# Antibody design against an NlpC/P60 domain protein

The target is an NlpC/P60 domain-containing protein from Gemmatimonadota, possibly a single domain of it: MWGGTQDNGFDCSGLIQYAYGQHGIRLPRMSRDQAHAGAEVTPVADALRPGDILLFSARPGAGVTHVGLYVGELKFIHSSNRGVKLSRLDPADPEGAYWLDRWVGARRVIP

The starting binder is an antibody Fv: VH: EVQLQQSGAELVKPGASVKLSCTASGFTITEYFIHWVKQRPEQGLEWIGRIDPEDGDTKYDPKFQGKATITADTSSNTAYLQLSSLTSEDTAVYYCARGRTLSYWGQGTTLTVSS VL: DIVLTQSQKFMSTSVGDRVSVTCKASQNSILFLAWYQQKPGQSPKALIYSYSRRISGVPDRFTGSGSGTDFTLTISNVQSEDLAEYFCQQANSESLTFGGGTKLEIK

This is the structural model for those sequences.
Amino acid sequence: MWGGTQDNGFDCSGLIQYAYGQHGIRLPRMSRDQAHAGAEVTPVADALRPGDILLFSARPGAGVTHVGLYVGELKFIHSSNRGVKLSRLDPADPEGAYWLDRWVGARRVIP
Amino acid sequence: EVQLQQSGAELVKPGASVKLSCTASGFTITEYFIHWVKQRPEQGLEWIGRIDPEDGDTKYDPKFQGKATITADTSSNTAYLQLSSLTSEDTAVYYCARGRTLSYWGQGTTLTVSS
Amino acid sequence: DIVLTQSQKFMSTSVGDRVSVTCKASQNSILFLAWYQQKPGQSPKALIYSYSRRISGVPDRFTGSGSGTDFTLTISNVQSEDLAEYFCQQANSESLTFGGGTKLEIK
Repeated sequence: MWGGTQDNGFDCSGLIQYAYGQHGIRLPRMSRDQAHAGAEVTPVADALRPGDILLFSARPGAGVTHVGLYVGELKFIHSSNRGVKLSRLDPADPEGAYWLDRWVGARRVIP
Repeated sequence: EVQLQQSGAELVKPGASVKLSCTASGFTITEYFIHWVKQRPEQGLEWIGRIDPEDGDTKYDPKFQGKATITADTSSNTAYLQLSSLTSEDTAVYYCARGRTLSYWGQGTTLTVSS
Repeated sequence: DIVLTQSQKFMSTSVGDRVSVTCKASQNSILFLAWYQQKPGQSPKALIYSYSRRISGVPDRFTGSGSGTDFTLTISNVQSEDLAEYFCQQANSESLTFGGGTKLEIK
């Protein structure tokens, strides 16, 4: 249920592409290609900055299947099957634990 | 209330197999990885492996490959740990736990392997 | 394989003290570092994830710190209920491993 990809006219990678397009930065359309954009960020909470792209996969090695935009304070924006939503990287939150299980990387495209 | 209810204590003979269960309430197991952890006195905690119940994908610590088989039955909201070719080294308490951060733990199942 | 070493198997302290439990990783490529408390006769309980983030409801006297290969769980203003064994744990994309544990006695 948490892993939906299309809602409200945006999917997760399309949302990221749109957001960065507003800042004059062109990103690939697909999540798997966004997985290689910018510089690698260690995927731990303390290393994240607002604007970082969070990378999620149902299975390591199978490729990135979902992306989100980190907005600070352990929160990220992404597109789910229920729309654009704000979620947390917090294991006490049921949805947060779901995404933490699948979190495999982060990218930084704005220095 | 989130709970992981584990099956009762087992006393089994060497060479046998056993299947331990872990039933979730308060959440649907397809939403989380389910992990299994072994604890022996003096040996601390040892990760056995985990399953993603949504698609059945598993990963095991190399020490437990061939020993342990983790499965899930989404219709009963239950994960299972099967241990084969039991020896005295398998005598332990076995826990299931939810999520990569292991935020919720079952109460543990004591397995005793004795002739 | 990542090995986590908790070099102190036993530690003794007093109520009100500050104590630090250490954990050293054999490699610096871990994705998560977490800390668990196990009180006598109980299942383990998560305290800290992602090096320094407290699980909701964990008292703020528990703090996690460190980076690379060296990690510390600090308990300030130790309370009698902190009598427990403490484990560090790493996760990467494939596996989890635990440290050997540190038993904390409150005298």

The site combines a helical stretch around Ala97, Asp101 and Arg102 with loops bearing Trp2, Pro43, Arg59, Pro60, Pro91 and Trp103. All structures and effects here are computed, and none has been confirmed by experiment.

H: and L: mark the binder's heavy and light chains, each numbered sequentially; unprefixed residues belong to the target. Each mutant is compared with the parent sequence, the best design so far, and replaces it only if predicted to be better.

## Mutant 1

Problem: H:Phe33 packs against Asp101 and hydrogen-bonds to it through the backbone, while L:Ile55 grazes Pro91. What does H:F33Y + L:I55N do?

Solution: The pair is predicted to be strongly deleterious. No reliable pose emerges. Both swaps add polarity, but their effects cannot be separated here.

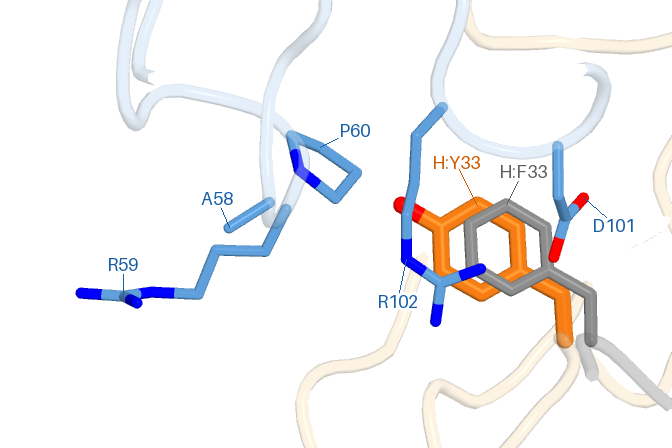
H:F33Y near target Arg59, Asp101 and Arg102, with the old side chain gray, the new one orange and the target blue. Each close-up shows one of several predicted models, with close polar atoms joined by dashes; a bond that most other predictions lack is treated as absent in the text.

## Mutant 2

Problem: H:Arg98, in CDR-H3, only brushes Pro91. How does H:R98V fare?

Solution: The predicted effect is negative. The model cannot place the binder with confidence. So light a contact explains little, though the arginine may support its loop.

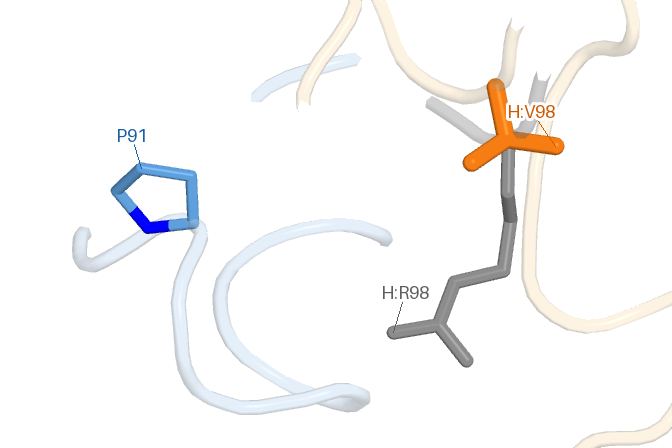
H:R98V beside target Pro91.

## Mutant 3

Problem: H:Asp57 forms a salt bridge with Arg59, and framework residue L:Tyr49 rests on Pro91. What follows from H:D57T + L:Y49E?

Solution: The mutant is predicted to be neutral. It adopts a different pose, with H:Thr57 grazing Lys85 and L:Glu49 lacking a steady partner, so it says little about the original contacts.

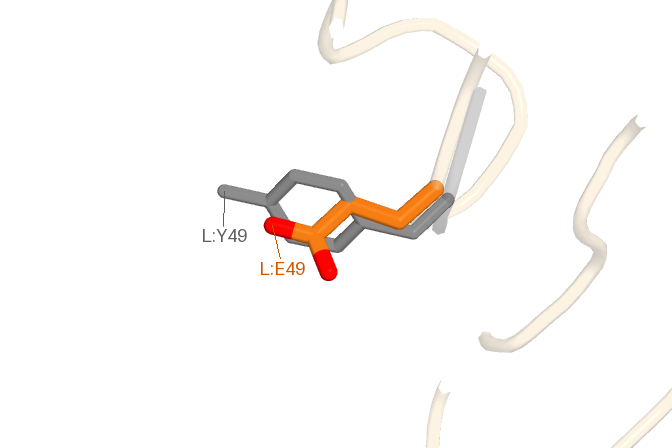
L:Y49E, with the old binder overlaid on the new pose and no target residue near enough to draw.

## Mutant 4

Problem: H:Phe33 lies against Asp101, and L:Arg53 against Ala45. What is the effect of H:F33K + L:R53M?

Solution: It is predicted to be deleterious, and the pose is uncertain. Lysine could in principle pair with Asp101, but losing the ring, or the charge of L:Arg53, may cost more.

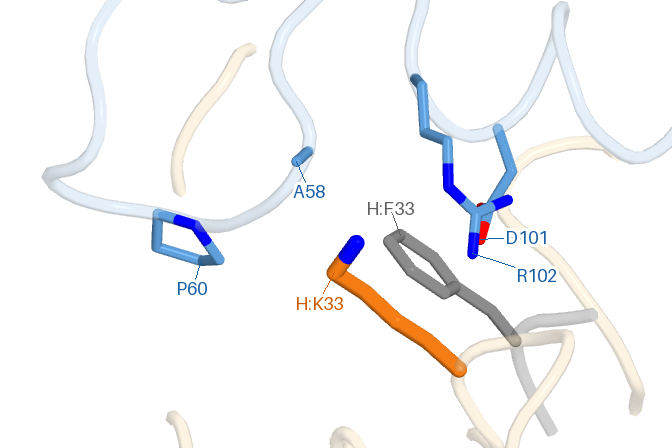
H:F33K near target Pro60, Asp101 and Arg102.

## Mutant 5

Problem: L:Ser93, in CDR-L3, has no steady target contact. What happens with L:S93F?

Solution: The predicted effect is negative. No dependable pose is found; perhaps the ring crowds the nearby Pro60 loop.

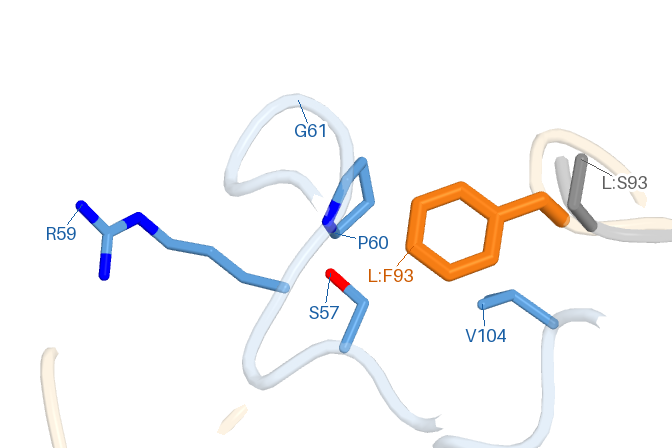
L:S93F near target Arg59, Pro60 and Val104.

## Mutant 6

Problem: H:Tyr32, in CDR-H1, packs against Pro94 and Ala97. What does removing its hydroxyl with H:Y32F do?

Solution: The swap is predicted to be beneficial and enters the parent sequence. H:Phe32 keeps Ala97 as the pose shifts. H:Glu31 gains a backbone hydrogen bond to Arg102 and H:Leu102 reaches Pro91, although the H:Asp52 salt bridge to Arg102 and light-chain hydrogen bonds to Ala45 and Asp46 disappear. A nonpolar side chain probably suits this alanine-centred patch better.

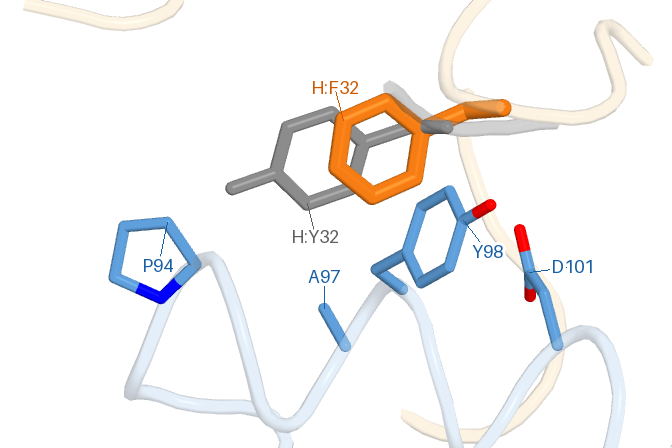
H:Y32F near target Pro94, Ala97 and Tyr98.

## Mutant 7

Problem: L:Tyr49 now hydrogen-bonds to Asp90 while packing on Pro91, and L:Glu94 touches Pro60. How does L:Y49H + L:E94L compare?

Solution: This mutant is predicted to be deleterious. Both proline contacts survive and L:Arg53 gains a salt bridge to Asp46, but the shorter histidine misses Asp90. That loss, or removing an acid near the Arg59 loop, may be responsible.

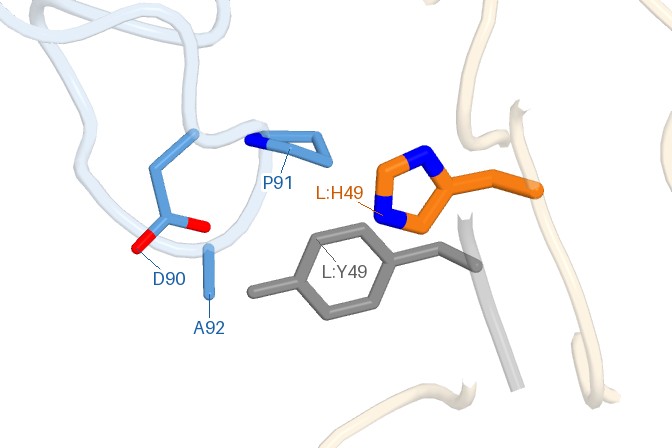
L:Y49H beside target Asp90, Pro91 and Ala92.

## Mutant 8

Problem: H:Asp55 pairs with Arg59, and L:Ile30 skims Pro43 and Val44. What comes of H:D55G + L:I30F?

Solution: The prediction is neutral. The salt bridge vanishes and L:Phe30 merely grazes Pro43. In a shifted pose, H:Phe33 meets Pro60 and L:Tyr51 hydrogen-bonds to Asp46, possibly compensating.

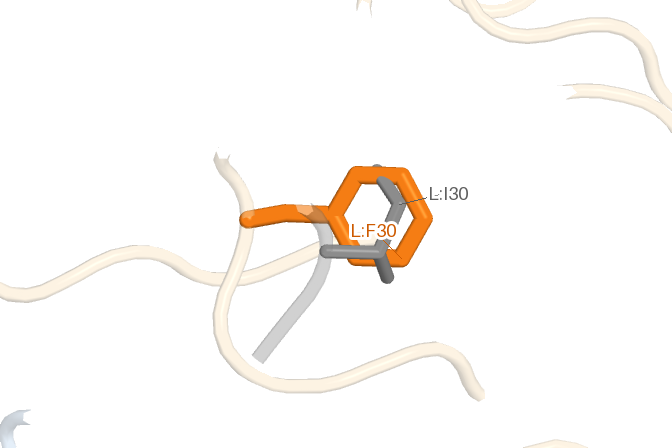
L:I30F, with the old binder superposed on the new pose and no target residue within drawing range.

## Mutant 9

Problem: H:Arg100 hydrogen-bonds to the backbone of Leu100, Asp101 and Trp103, while L:Tyr49 contacts Asp90 and Pro91. What does H:R100F + L:Y49W do?

Solution: The predicted effect is strongly negative, leaving no credible pose. Phenylalanine cannot supply arginine's side-chain hydrogen bonds, a likely cause, though the bulky tryptophan may contribute.

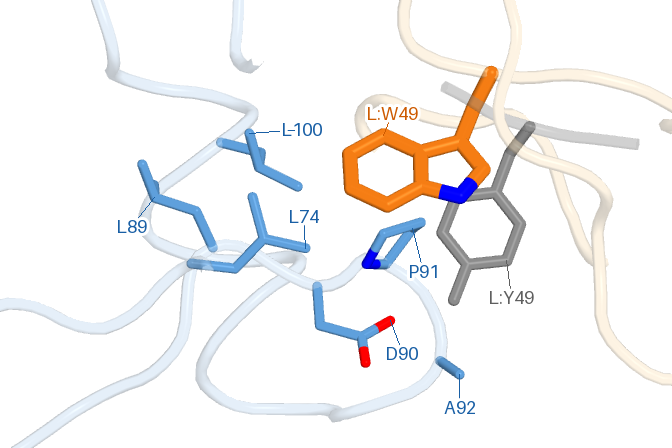
L:Y49W near target Leu89, Asp90 and Pro91.

## Mutant 10

Problem: H:Arg98 now lightly touches Ala97. How does H:R98Y fare?

Solution: It is predicted to be deleterious. Tyrosine finds no steady partner and the pose shifts: L:Ser52 and L:Arg53 engage Asp46, but L:Phe32 leaves Ala45 and Leu100, and L:Tyr49 releases Asp90. Together with the valine result, this suggests that arginine helps position the binder.

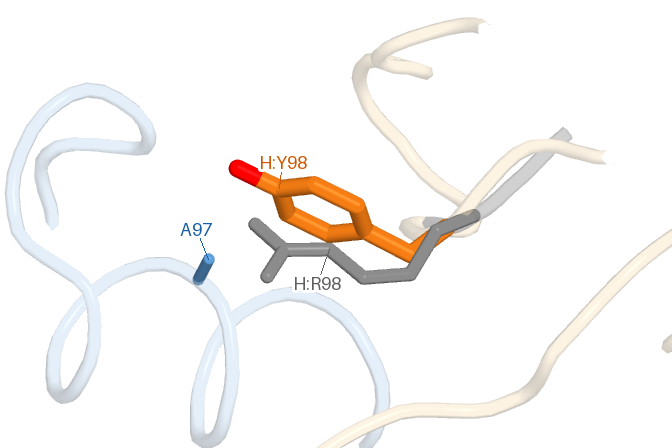
H:R98Y beside target Ala97.

## Mutant 11

Problem: H:Phe32 sits on Ala97, and L:Glu94 on Pro60. What follows when H:F32V + L:E94D shrinks both?

Solution: The predicted effect is positive, and both swaps are carried forward. Each keeps its contact. H:Asp52 and H:Glu54 gain salt bridges to Arg102, and H:Arg98 hydrogen-bonds to the Pro91 backbone, while a few contacts of H:Glu31, H:Arg100 and H:Leu102 lapse. Smaller side chains may allow closer seating, but neither swap can be credited alone.

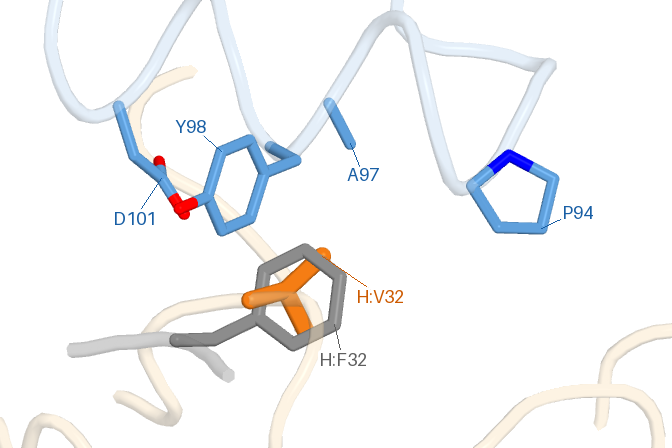
H:F32V near target Pro94, Ala97 and Asp101.

## Mutant 12

Problem: H:Arg100 bonds to the Leu100 and Trp103 backbone and packs on Asp101, while L:Ile30 brushes Val44. What is the effect of H:R100I + L:I30A?

Solution: The pair is predicted to be strongly deleterious. Its pose cannot be resolved. Like phenylalanine, isoleucine has no side-chain donors for backbone carbonyls, which implicates H:100 again without isolating it.

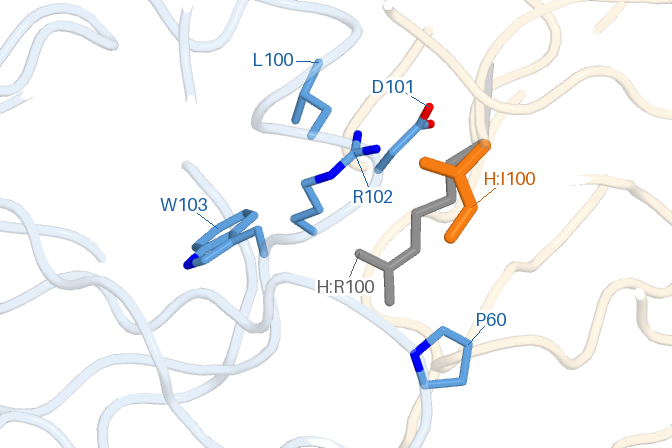
H:R100I near target Leu100, Asp101 and Trp103.

## Mutant 13

Problem: L:Ser50 hydrogen-bonds to the Ala45 backbone, and L:Ile55 grazes Pro91. What happens with L:S50R + L:I55P?

Solution: The predicted effect is strongly negative. L:Arg50 bonds to the Pro43 and Leu100 backbone and packs on Trp103, while H:Arg100 loses its bonds to Leu100 and Trp103, and L:Phe32 leaves Trp103. The new arginine seems to displace established contacts. L:Pro55, with no steady partner, may also distort CDR-L2.

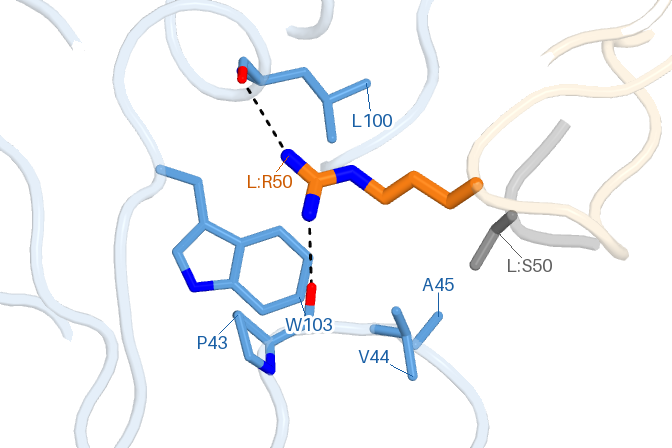
L:S50R near target Pro43, Leu100 and Trp103.

## Mutant 14

Problem: H:Val32 contacts Ala97, and L:Asp94 contacts Pro60. How does H:V32W + L:D94Y compare?

Solution: It is predicted to be strongly deleterious. No trustworthy pose results, plausibly because one or both large rings prevent a close approach.

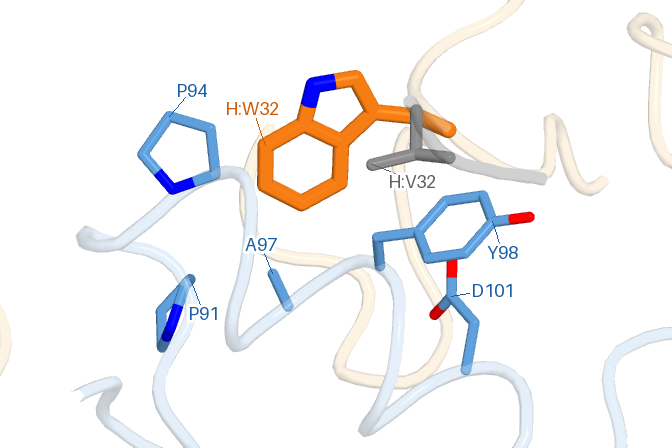
H:V32W near target Pro94, Ala97 and Tyr98.

## Mutant 15

Problem: H:Phe33 now packs against both Arg59 and Asp101. What does H:F33Y do alone?

Solution: The predicted effect is strongly negative. Tyrosine retains the Asp101 contacts but loses Arg59, while L:Ile55 settles on Pro91. The hydroxyl is the only addition, so this spot apparently accommodates a polar tip poorly.

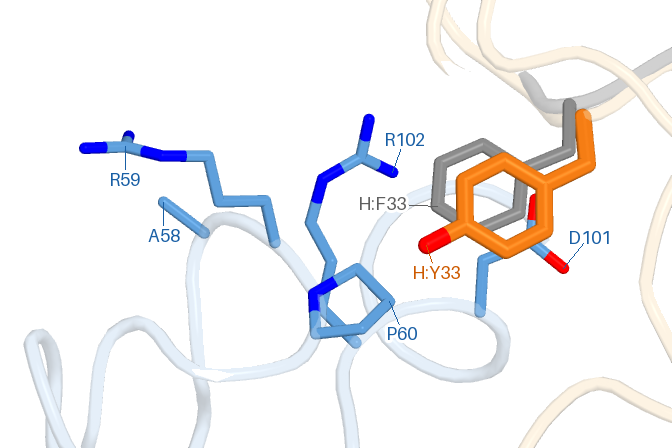
H:F33Y near target Arg59, Pro60 and Asp101.

## Mutant 16

Problem: H:Glu31 makes glancing contact with Pro94, Tyr98 and Arg102, and L:Ser29 has no steady partner. What comes of H:E31D + L:S29V?

Solution: This pair is predicted to be beneficial and joins the parent sequence. H:Asp31 packs against Trp2 and hydrogen-bonds to it, and H:Arg100 reaches Pro60. The shorter acid may align better with Trp2. L:Val29 has no lasting contact, but an indirect contribution remains possible.

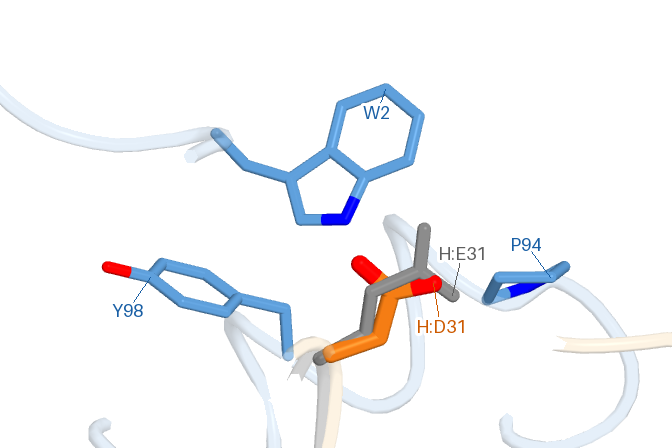
H:E31D near target Trp2, Pro94 and Tyr98.

## Mutant 17

Problem: L:Tyr51 packs on Val44 and hydrogen-bonds to Asp46, while L:Arg53 lies against Leu74. How does L:Y51F + L:R53Y fare?

Solution: The mutant is predicted to be neutral. L:Phe51 gives up Asp46 but adds Pro43, and L:Tyr53 keeps Leu74. Extra nonpolar packing may offset the lost hydrogen bond.

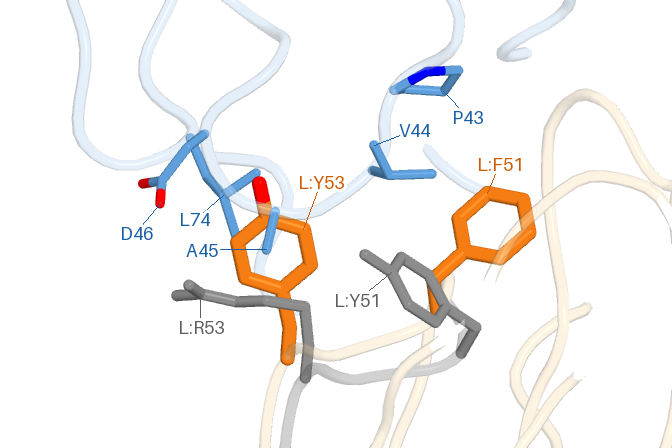
L:Y51F + L:R53Y near target Pro43, Val44, Asp46 and Leu74.

## Mutant 18

Problem: H:Phe33 contacts Arg59 and Asp101, and L:Ile30 skims Thr42 and Val44. What follows from H:F33Y + L:I30P?

Solution: The predicted effect is negative. Tyrosine again loses Arg59, and L:Pro30 only brushes Pro43. New light-chain hydrogen bonds to Ala45 and Asp46 accompany loss of the H:Glu54 salt bridge to Arg102. The hydroxyl is the likely liability, given its effect alone.

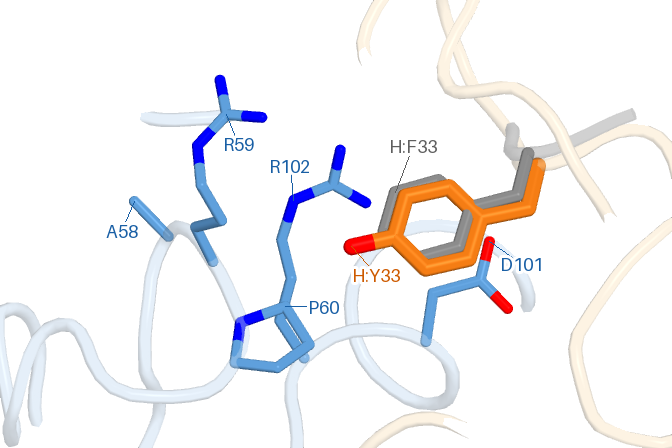
H:F33Y near target Arg59, Asp101 and Arg102.

## What the target wants

The best design is mutant 16, carrying H:E31D + H:Y32V + L:S29V + L:E94D relative to the start: VH: EVQLQQSGAELVKPGASVKLSCTASGFTITDVFIHWVKQRPEQGLEWIGRIDPEDGDTKYDPKFQGKATITADTSSNTAYLQLSSLTSEDTAVYYCARGRTLSYWGQGTTLTVSS VL: DIVLTQSQKFMSTSVGDRVSVTCKASQNVILFLAWYQQKPGQSPKALIYSYSRRISGVPDRFTGSGSGTDFTLTISNVQSEDLAEYFCQQANSDSLTFGGGTKLEIK

It is predicted to be far better than the starting binder, with moderate confidence in the modelled interface.

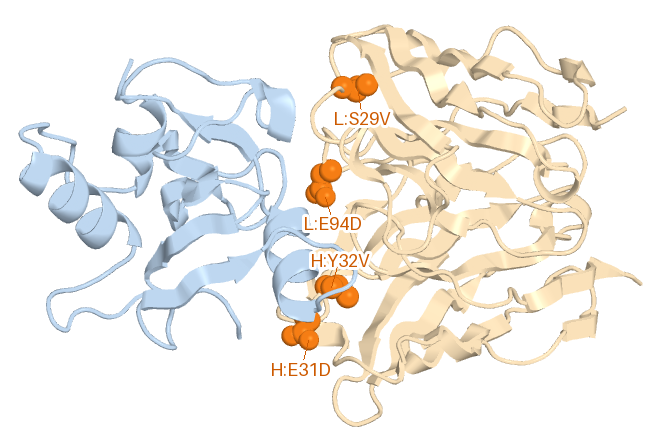
The final complex, with the target pale blue, the binder pale orange and side chains that differ from the start as orange spheres.

The predictions favor a heavy-chain core of phenylalanine at H:33, against Arg59 and Asp101, and arginines at H:100 and H:98. H:Arg100 hydrogen-bonds to the Leu100 and Trp103 backbone, and H:Arg98 to that of Pro91 and Ala92.

Around this core, they favor a compact nonpolar residue at H:32 on Ala97, and short acids at H:31 by Trp2 and L:94 by Pro60, although valine and both aspartates arrived in paired swaps. CDR-H2 acids complement Arg102 (H:52, H:54) and Arg59 (H:55, H:57), though the latter two were each replaced in neutral mutants.

The light chain supplies hydrophobic packing: L:Leu31 and L:Phe32 on Trp103, L:Tyr49 on Pro91 and a ring at L:51 on Val44.

The predictions argue against tyrosine at H:33, replacing either CDR-H3 arginine, and phenylalanine at L:93. On evidence from paired swaps, they also disfavor tryptophan at H:32, bulky residues at L:94, and arginine at L:50, where it appears to compete with H:Arg100.